# A helical minibinder against a heavy metal-responsive transcriptional regulator

The target is a heavy metal-responsive transcriptional regulator from the Terrabacteria group. Its binding site spans helices, strands and a loop, and is rich in arginines, with glycine, proline and tyrosine among them.

Target sequence: MRIGELARRTDLAPSAVRYYEQLGLLPPPGRTASGYRSYADDTVDRLTFIRSAQAVGLTLAEVGQVLGVRDAGEAPCRVVTELIDRRHAEVRARIAELQALERELAQLQKRAARLQARDCDPSGICHVIPKLAHVPSAPSAR

Starting sequence of the 71-residue minibinder: SRSEELEDELDELLDRFQRRVRAAGSRRAKRRLFRRLARGLARVKRKFPGPAKAAEVREYYREGLAFLRRN

Co-folded model of the target and the binder:
Amino acid sequence: MRIGELARRTDLAPSAVRYYEQLGLLPPPGRTASGYRSYADDTVDRLTFIRSAQAVGLTLAEVGQVLGVRDAGEAPCRVVTELIDRRHAEVRARIAELQALERELAQLQKRAARLQARDCDPSGICHVIPKLAHVPSAPSAR
Amino acid sequence: SRSEELEDELDELLDRFQRRVRAAGSRRAKRRLFRRLARGLARVKRKFPGPAKAAEVREYYREGLAFLRRN
Repeated sequence: MRIGELARRTDLAPSAVRYYEQLGLLPPPGRTASGYRSYADDTVDRLTFIRSAQAVGLTLAEVGQVLGVRDAGEAPCRVVTELIDRRHAEVRARIAELQALERELAQLQKRAARLQARDCDPSGICHVIPKLAHVPSAPSAR
Repeated sequence: SRSEELEDELDELLDRFQRRVRAAGSRRAKRRLFRRLARGLARVKRKFPGPAKAAEVREYYREGLAFLRRN
């Protein structure tokens, strides 16, 4: 099939199909006699899989790993399960970090509500922010 | 459908341009190929009128220009 039908059947913009091709997630297309790029019928299922995997939070690199196992003739279910488990653990760790930060900010709000103007030291940072012996690590955006 | 025909024609023009630019030996030849792409895009725009189609043709023009700058 040509890109117009493929894009319609998968609900993807043609630019997205070309992008996946550039990333190596699609096999190189064939050509029609007229020179148009031509995709195999199973390309619809492959693109549907890529979209479904991204929807559950897999990165394109992780999708490439899963497709590599599938292309080698192996069932990818174990690899997919491992990637989802890892992602879930990462999200849980990030939630815990954000909850700790939220608790710290709540305490700082209470201190700020109790401060009077004369409690501010013009030579320092601010009495709202306590002097810490150890500054917590910045949260990762992963 | 007519919308699918439009996508097929735009894709063929861009793909042909990209393949020829990769094979070209000079910057002058690459610029000539880009002007040919631009004329082809203008022809397709006239064949498939409408404001949504004009926006899509502009997207292909920009993609061709970005490719020219990288290659």

All structures and binding changes described here are computational predictions rather than experimental observations.

At the start, the binder's first helix lays a row of acidic side chains across the site, while its third helix reaches target R18. Each variant is compared with the parent sequence, meaning the best design so far, and a substitution is carried forward only if it improves on that parent.

## The middle of the first helix

D15Q is predicted to diminish binding greatly. In the parent sequence, binder D15 forms a salt bridge with target R31 and rests against target R37. Glutamine can form hydrogen bonds but has no negative charge to offer these arginines, which probably accounts for the loss. The variant cannot be placed reliably on the target, so its own contacts are unknown.

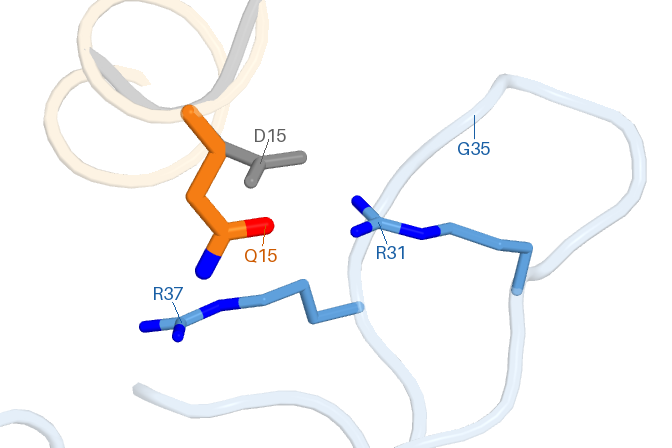
D15Q laid onto the parent's pose near target R31, G35 and R37, with the old side chain gray, the new one orange and target residues blue. Each close-up shows one of several predicted models, with close polar atoms joined by dashes; the text goes by what most predictions agree on, which may be fewer bonds.

The E12Y variant is predicted to bind far better and becomes the parent sequence. Binder E12 touches only target Y36, whereas the tyrosine lies against both G35 and Y36. Glycine leaves the backbone exposed, and a flat ring plausibly covers that surface better than a flexible, charged side chain. Elsewhere, binder L14 gains contact with target R18, and binder R19 with target R31.

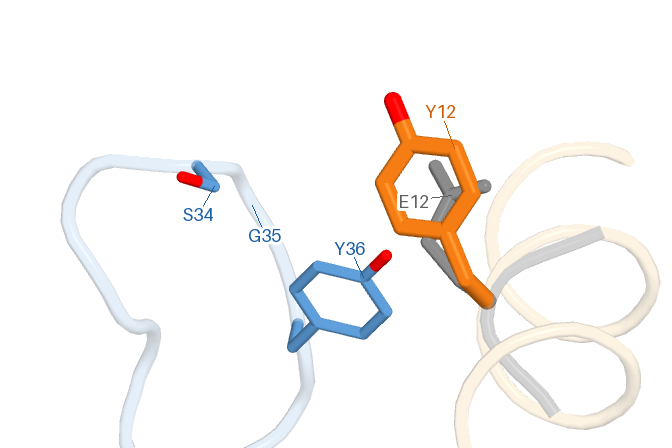
E12Y beside target S34, G35 and Y36.

D11L is predicted to be very harmful. Binder D11 sits against target I3 and forms salt bridges with target R18 and R37; with leucine, no dependable bound arrangement emerges. Leucine branches much as aspartate does, but it presumably leaves the arginines without a countercharge at the center of the interface.

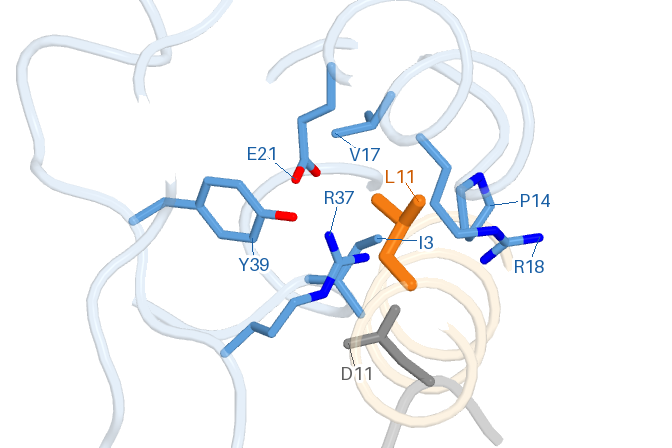
D11L laid onto the parent's pose, among target residues including I3, R18 and R37.

With D11Y, the design is predicted to bind far worse. The model again fails to settle on a complex. Tyrosine can stack against arginine, but here that apparently cannot replace the aspartate's pairing with target R18 and R37, and the ring may also crowd the site.

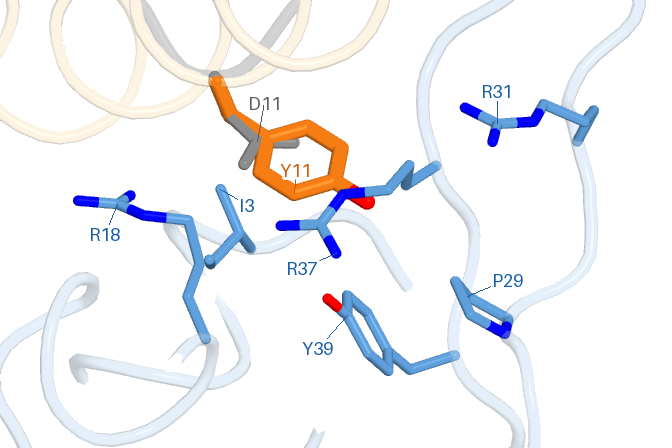
D11Y superimposed on the parent's pose, near target I3, R18, R37 and Y39.

## Toward the ends of the first helix

E7N is predicted to leave binding about the same and is not kept. Binder E7 touches target G4 and P14 without forming a salt bridge, and asparagine retains only the P14 contact. Meanwhile, target R18 loses its salt bridge to binder D11 and gains packing against binder E63. The charge at position 7 seems dispensable.

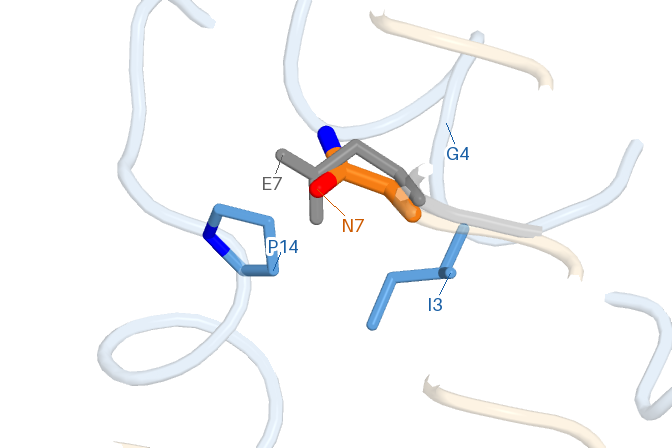
E7N next to target I3, G4 and P14.

The charge reversal D8R is predicted to diminish binding severely. Binder D8 lies against target R2 and Y36, forms a salt bridge with R2 and hydrogen-bonds to the backbone of target G4. The variant has no trustworthy modelled position, but an arginine would be expected to repel target R2 and could not accept the backbone hydrogen bond.

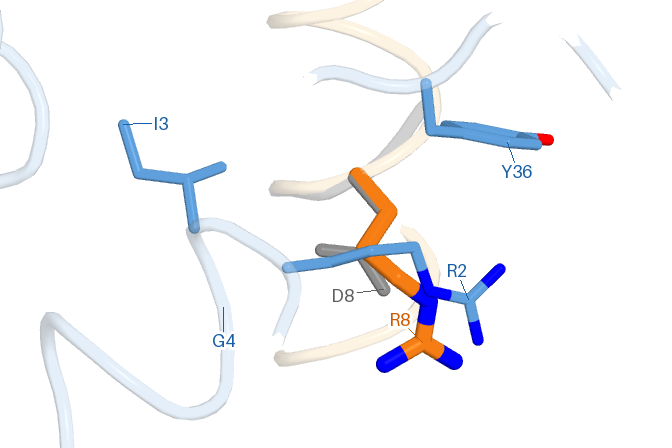
D8R laid onto the parent's pose, with target R2, I3, G4 and Y36.

E4Y is predicted to be harmful. Binder E4 contacts target G4 and E5 and forms a salt bridge with target R8. Tyrosine touches G4 and R8, but trades the salt bridge for a hydrogen bond, probably a poor exchange. Binder E7 also loses contact with target G4, and binder D11 its salt bridge to target R18.

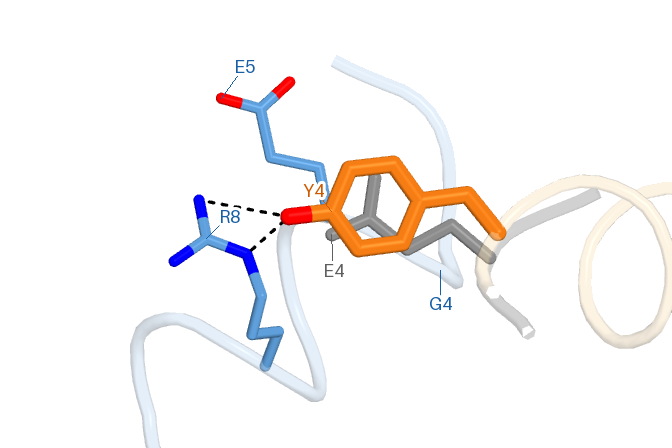
E4Y alongside target G4, E5 and R8.

The R19Y variant is predicted to bind worse. Binder R19 lies against target R31 despite their like charges, while the tyrosine makes no consistent contact with the target. Arginines can stack on one another, especially near a carboxylate such as binder D15, so the lost packing may outweigh any relief from repulsion.

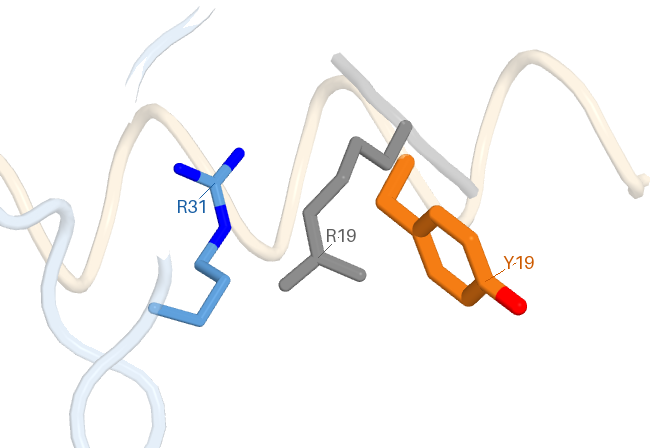
R19Y shown with target R31.

E7A is predicted to boost binding and joins E12Y in the parent sequence. Alanine keeps the contact with target P14 and gives up that with target G4. Binder E63 gains a hydrogen bond to target Q22, while target R18 loses its salt bridge to binder D11 and its contact with binder L14. Since asparagine also removes the charge without benefit, the advantage may lie in alanine's small size and strong preference for helices.

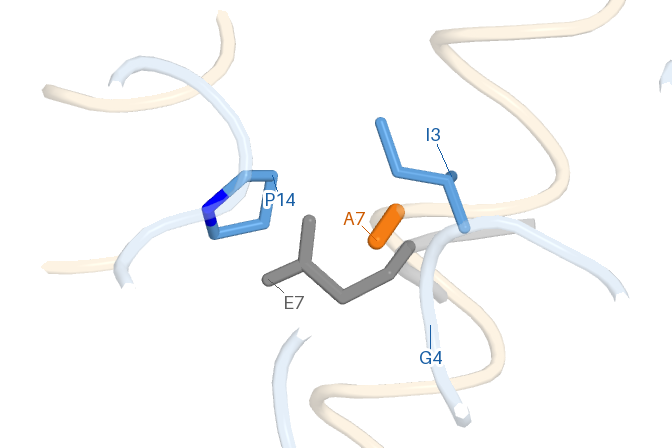
E7A next to target I3, G4 and P14.

## Around target R31 and R18

In this parent sequence, D15Q is predicted to be very harmful. The glutamine still rests on target R37, but the salt bridge to target R31 is gone. Binder A7 also parts from target P14, and binder E63 loses its hydrogen bond to target Q22, suggesting that the charge pair helps seat the whole binder.

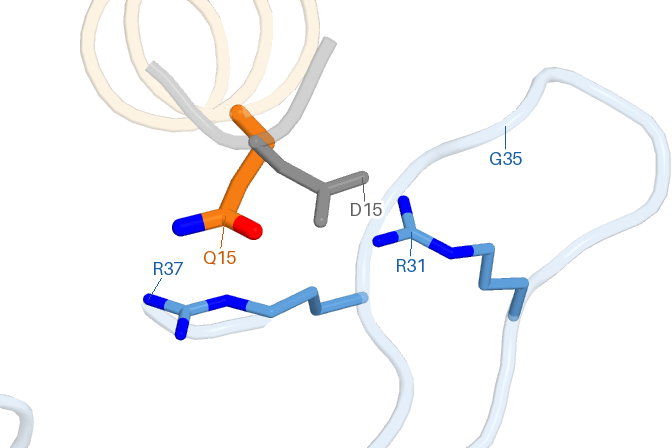
D15Q near target R31, G35 and R37.

E63W, in the third helix, is predicted to be harmless but no improvement, so the parent sequence stands. The glutamate's salt bridge to target R18 and hydrogen bond to target Q22 give way to tryptophan packing against target S15, R18 and Y19. Target R18 gains interactions with binder D11, L14 and Q18 but loses its hydrogen bond to binder Y60. These gains and losses appear to cancel.

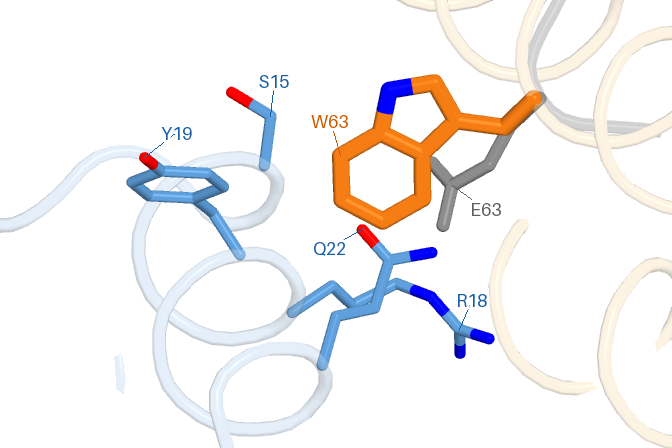
E63W among target S15, R18, Y19 and Q22.

Y60V is predicted to be helpful and is carried forward with E7A+E12Y. Binder Y60 packs against and hydrogen-bonds to target R18, which valine only grazes. However, R18 regains its salt bridge with binder D11 and its contact with binder L14, and binder E56 reaches target P14, although the bond from binder E63 to target Q22 is lost. The benefit is probably indirect, with the smaller side chain letting R18 settle against the first helix.

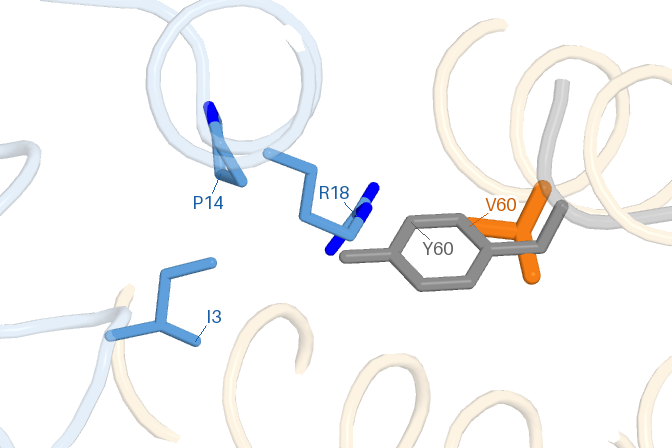
Y60V with target I3, P14 and R18.

D11E is predicted to diminish binding. Glutamate preserves the contact with target I3 and the salt bridges to target R18 and R37, and even adds a hydrogen bond to target Y39. Its extra methylene, though, brings the negative charge close to target E21. Binder E4 and E56 also lose contact with target E5 and P14, respectively. Together with the leucine and tyrosine variants, this suggests that position 11 needs both negative charge and short reach.

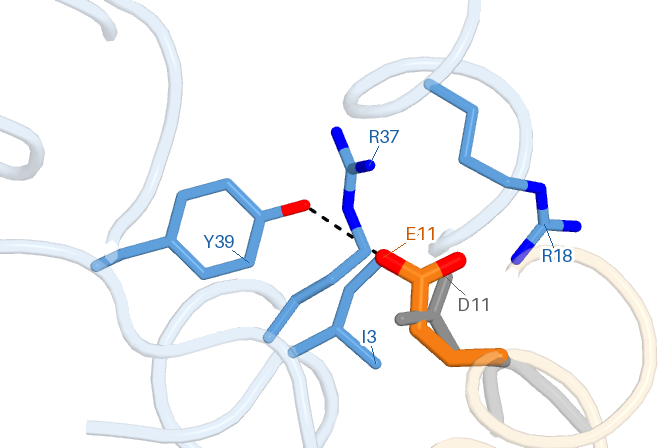
D11E among target I3, R18, R37 and Y39.

## The flanks of the interface

With E4D, predicted binding is essentially unchanged, and the parent sequence keeps glutamate. Aspartate no longer touches target E5, but maintains the contact with target G4 and the salt bridge to target R8. Set beside E4Y, this implies that charge matters more than length near the start of the helix.

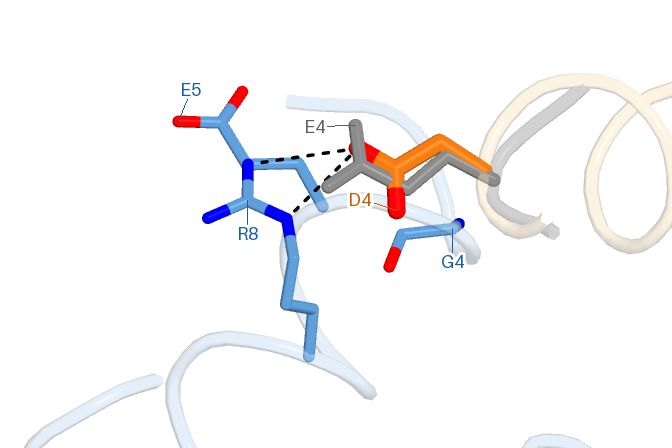
E4D alongside target G4, E5 and R8.

Added to E7A+E12Y+Y60V, D15Q is predicted to be harmful, though less so than in earlier parents. Once more the contact with target R37 survives and the salt bridge to target R31 does not. The rest of this interface may cushion the loss, but the preference for aspartate holds in every background tried.

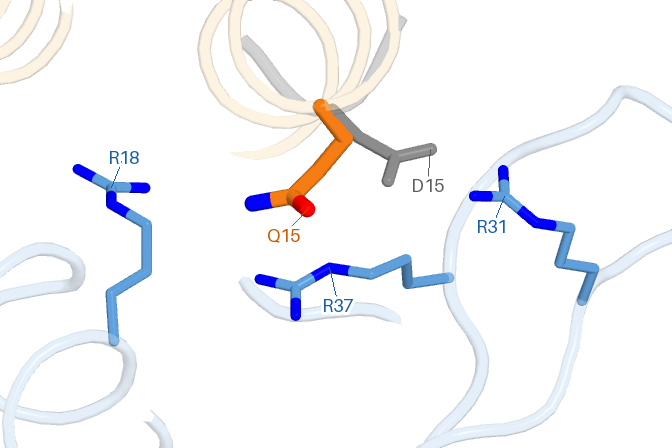
D15Q near target R18, R31 and R37.

The D15E variant is predicted to bind worse. Glutamate keeps the salt bridge to target R31 and the contact with target R37, and now packs against R31, while binder R19 ceases to do so. Charge alone thus seems insufficient here: the longer side chain may displace its neighbor and cost more to hold still.

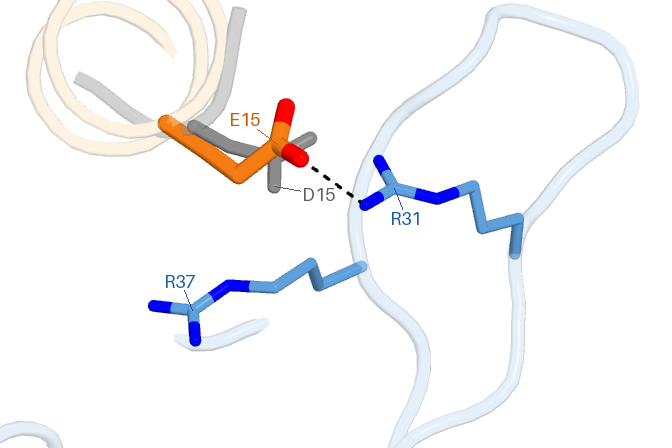
D15E beside target R31 and R37.

E56D is predicted to be neutral and is not adopted. Binder E56, in the third helix, touches target P14, whereas the shorter aspartate has no lasting contact with the target. That peripheral contact probably contributes little.

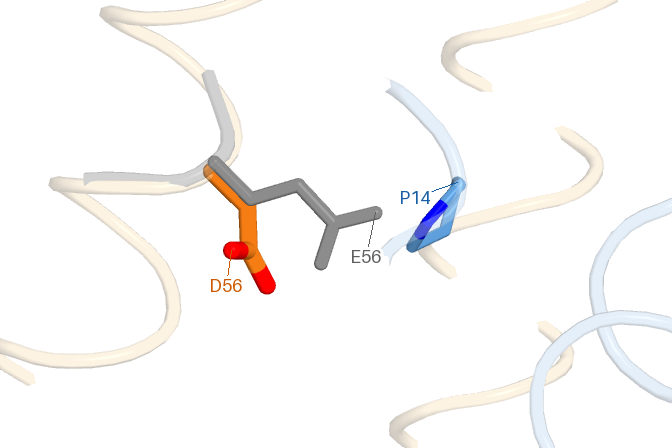
E56D shown with target P14.

Y12F is predicted to make little difference to binding, so tyrosine stays. Phenylalanine covers target G35 and Y36 just as tyrosine does. Because the two differ only by a hydroxyl group, the ring is the likely source of the gain from E12Y.

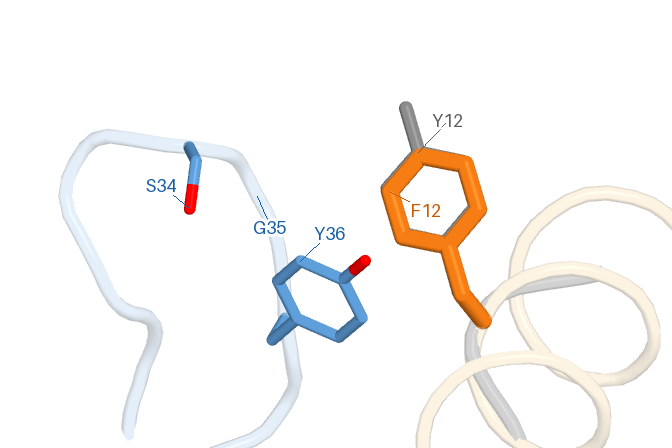
Y12F beside target S34, G35 and Y36.

## The interface as a whole

The best design overall carries E7A+E12Y+Y60V and is predicted to bind far better than the starting design.

Final sequence: SRSEELADELDYLLDRFQRRVRAAGSRRAKRRLFRRLARGLARVKRKFPGPAKAAEVREVYREGLAFLRRN

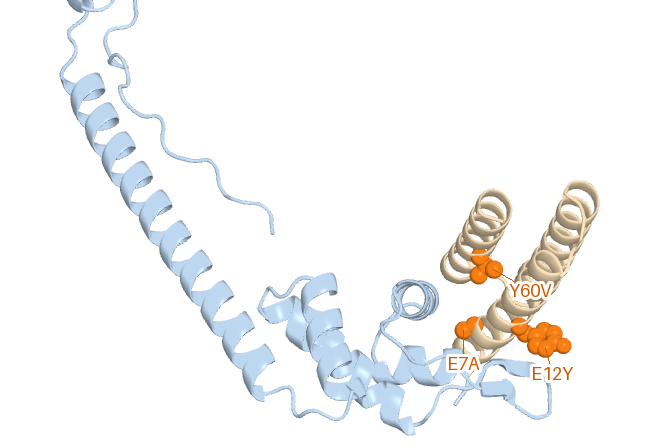
The final complex, with the target pale blue, the binder pale orange and the side chains changed by E7A+E12Y+Y60V as orange spheres.

The predictions favor a binder that meets this target's arginines with well-placed carboxylates along one helix. Binder D8, D11 and D15 carry the interface: D8 engages target R2 and the G4 backbone, D11 pairs with target R18 and R37, and D15 pairs with target R31. At positions 11 and 15 aspartate is preferred even to glutamate, whereas either acid serves at position 4, opposite target R8.

Around this charged row, the predictions favor an aromatic ring at binder position 12, over target G35 and Y36, a small alanine at position 7, against target P14, and valine over tyrosine at position 60, near target R18. Binder positions 56 and 63 tolerate the alternatives tried. The changes to avoid in the binder are a positive charge at position 8, uncharged or longer side chains at 11 and 15, and tyrosine in place of E4 or R19.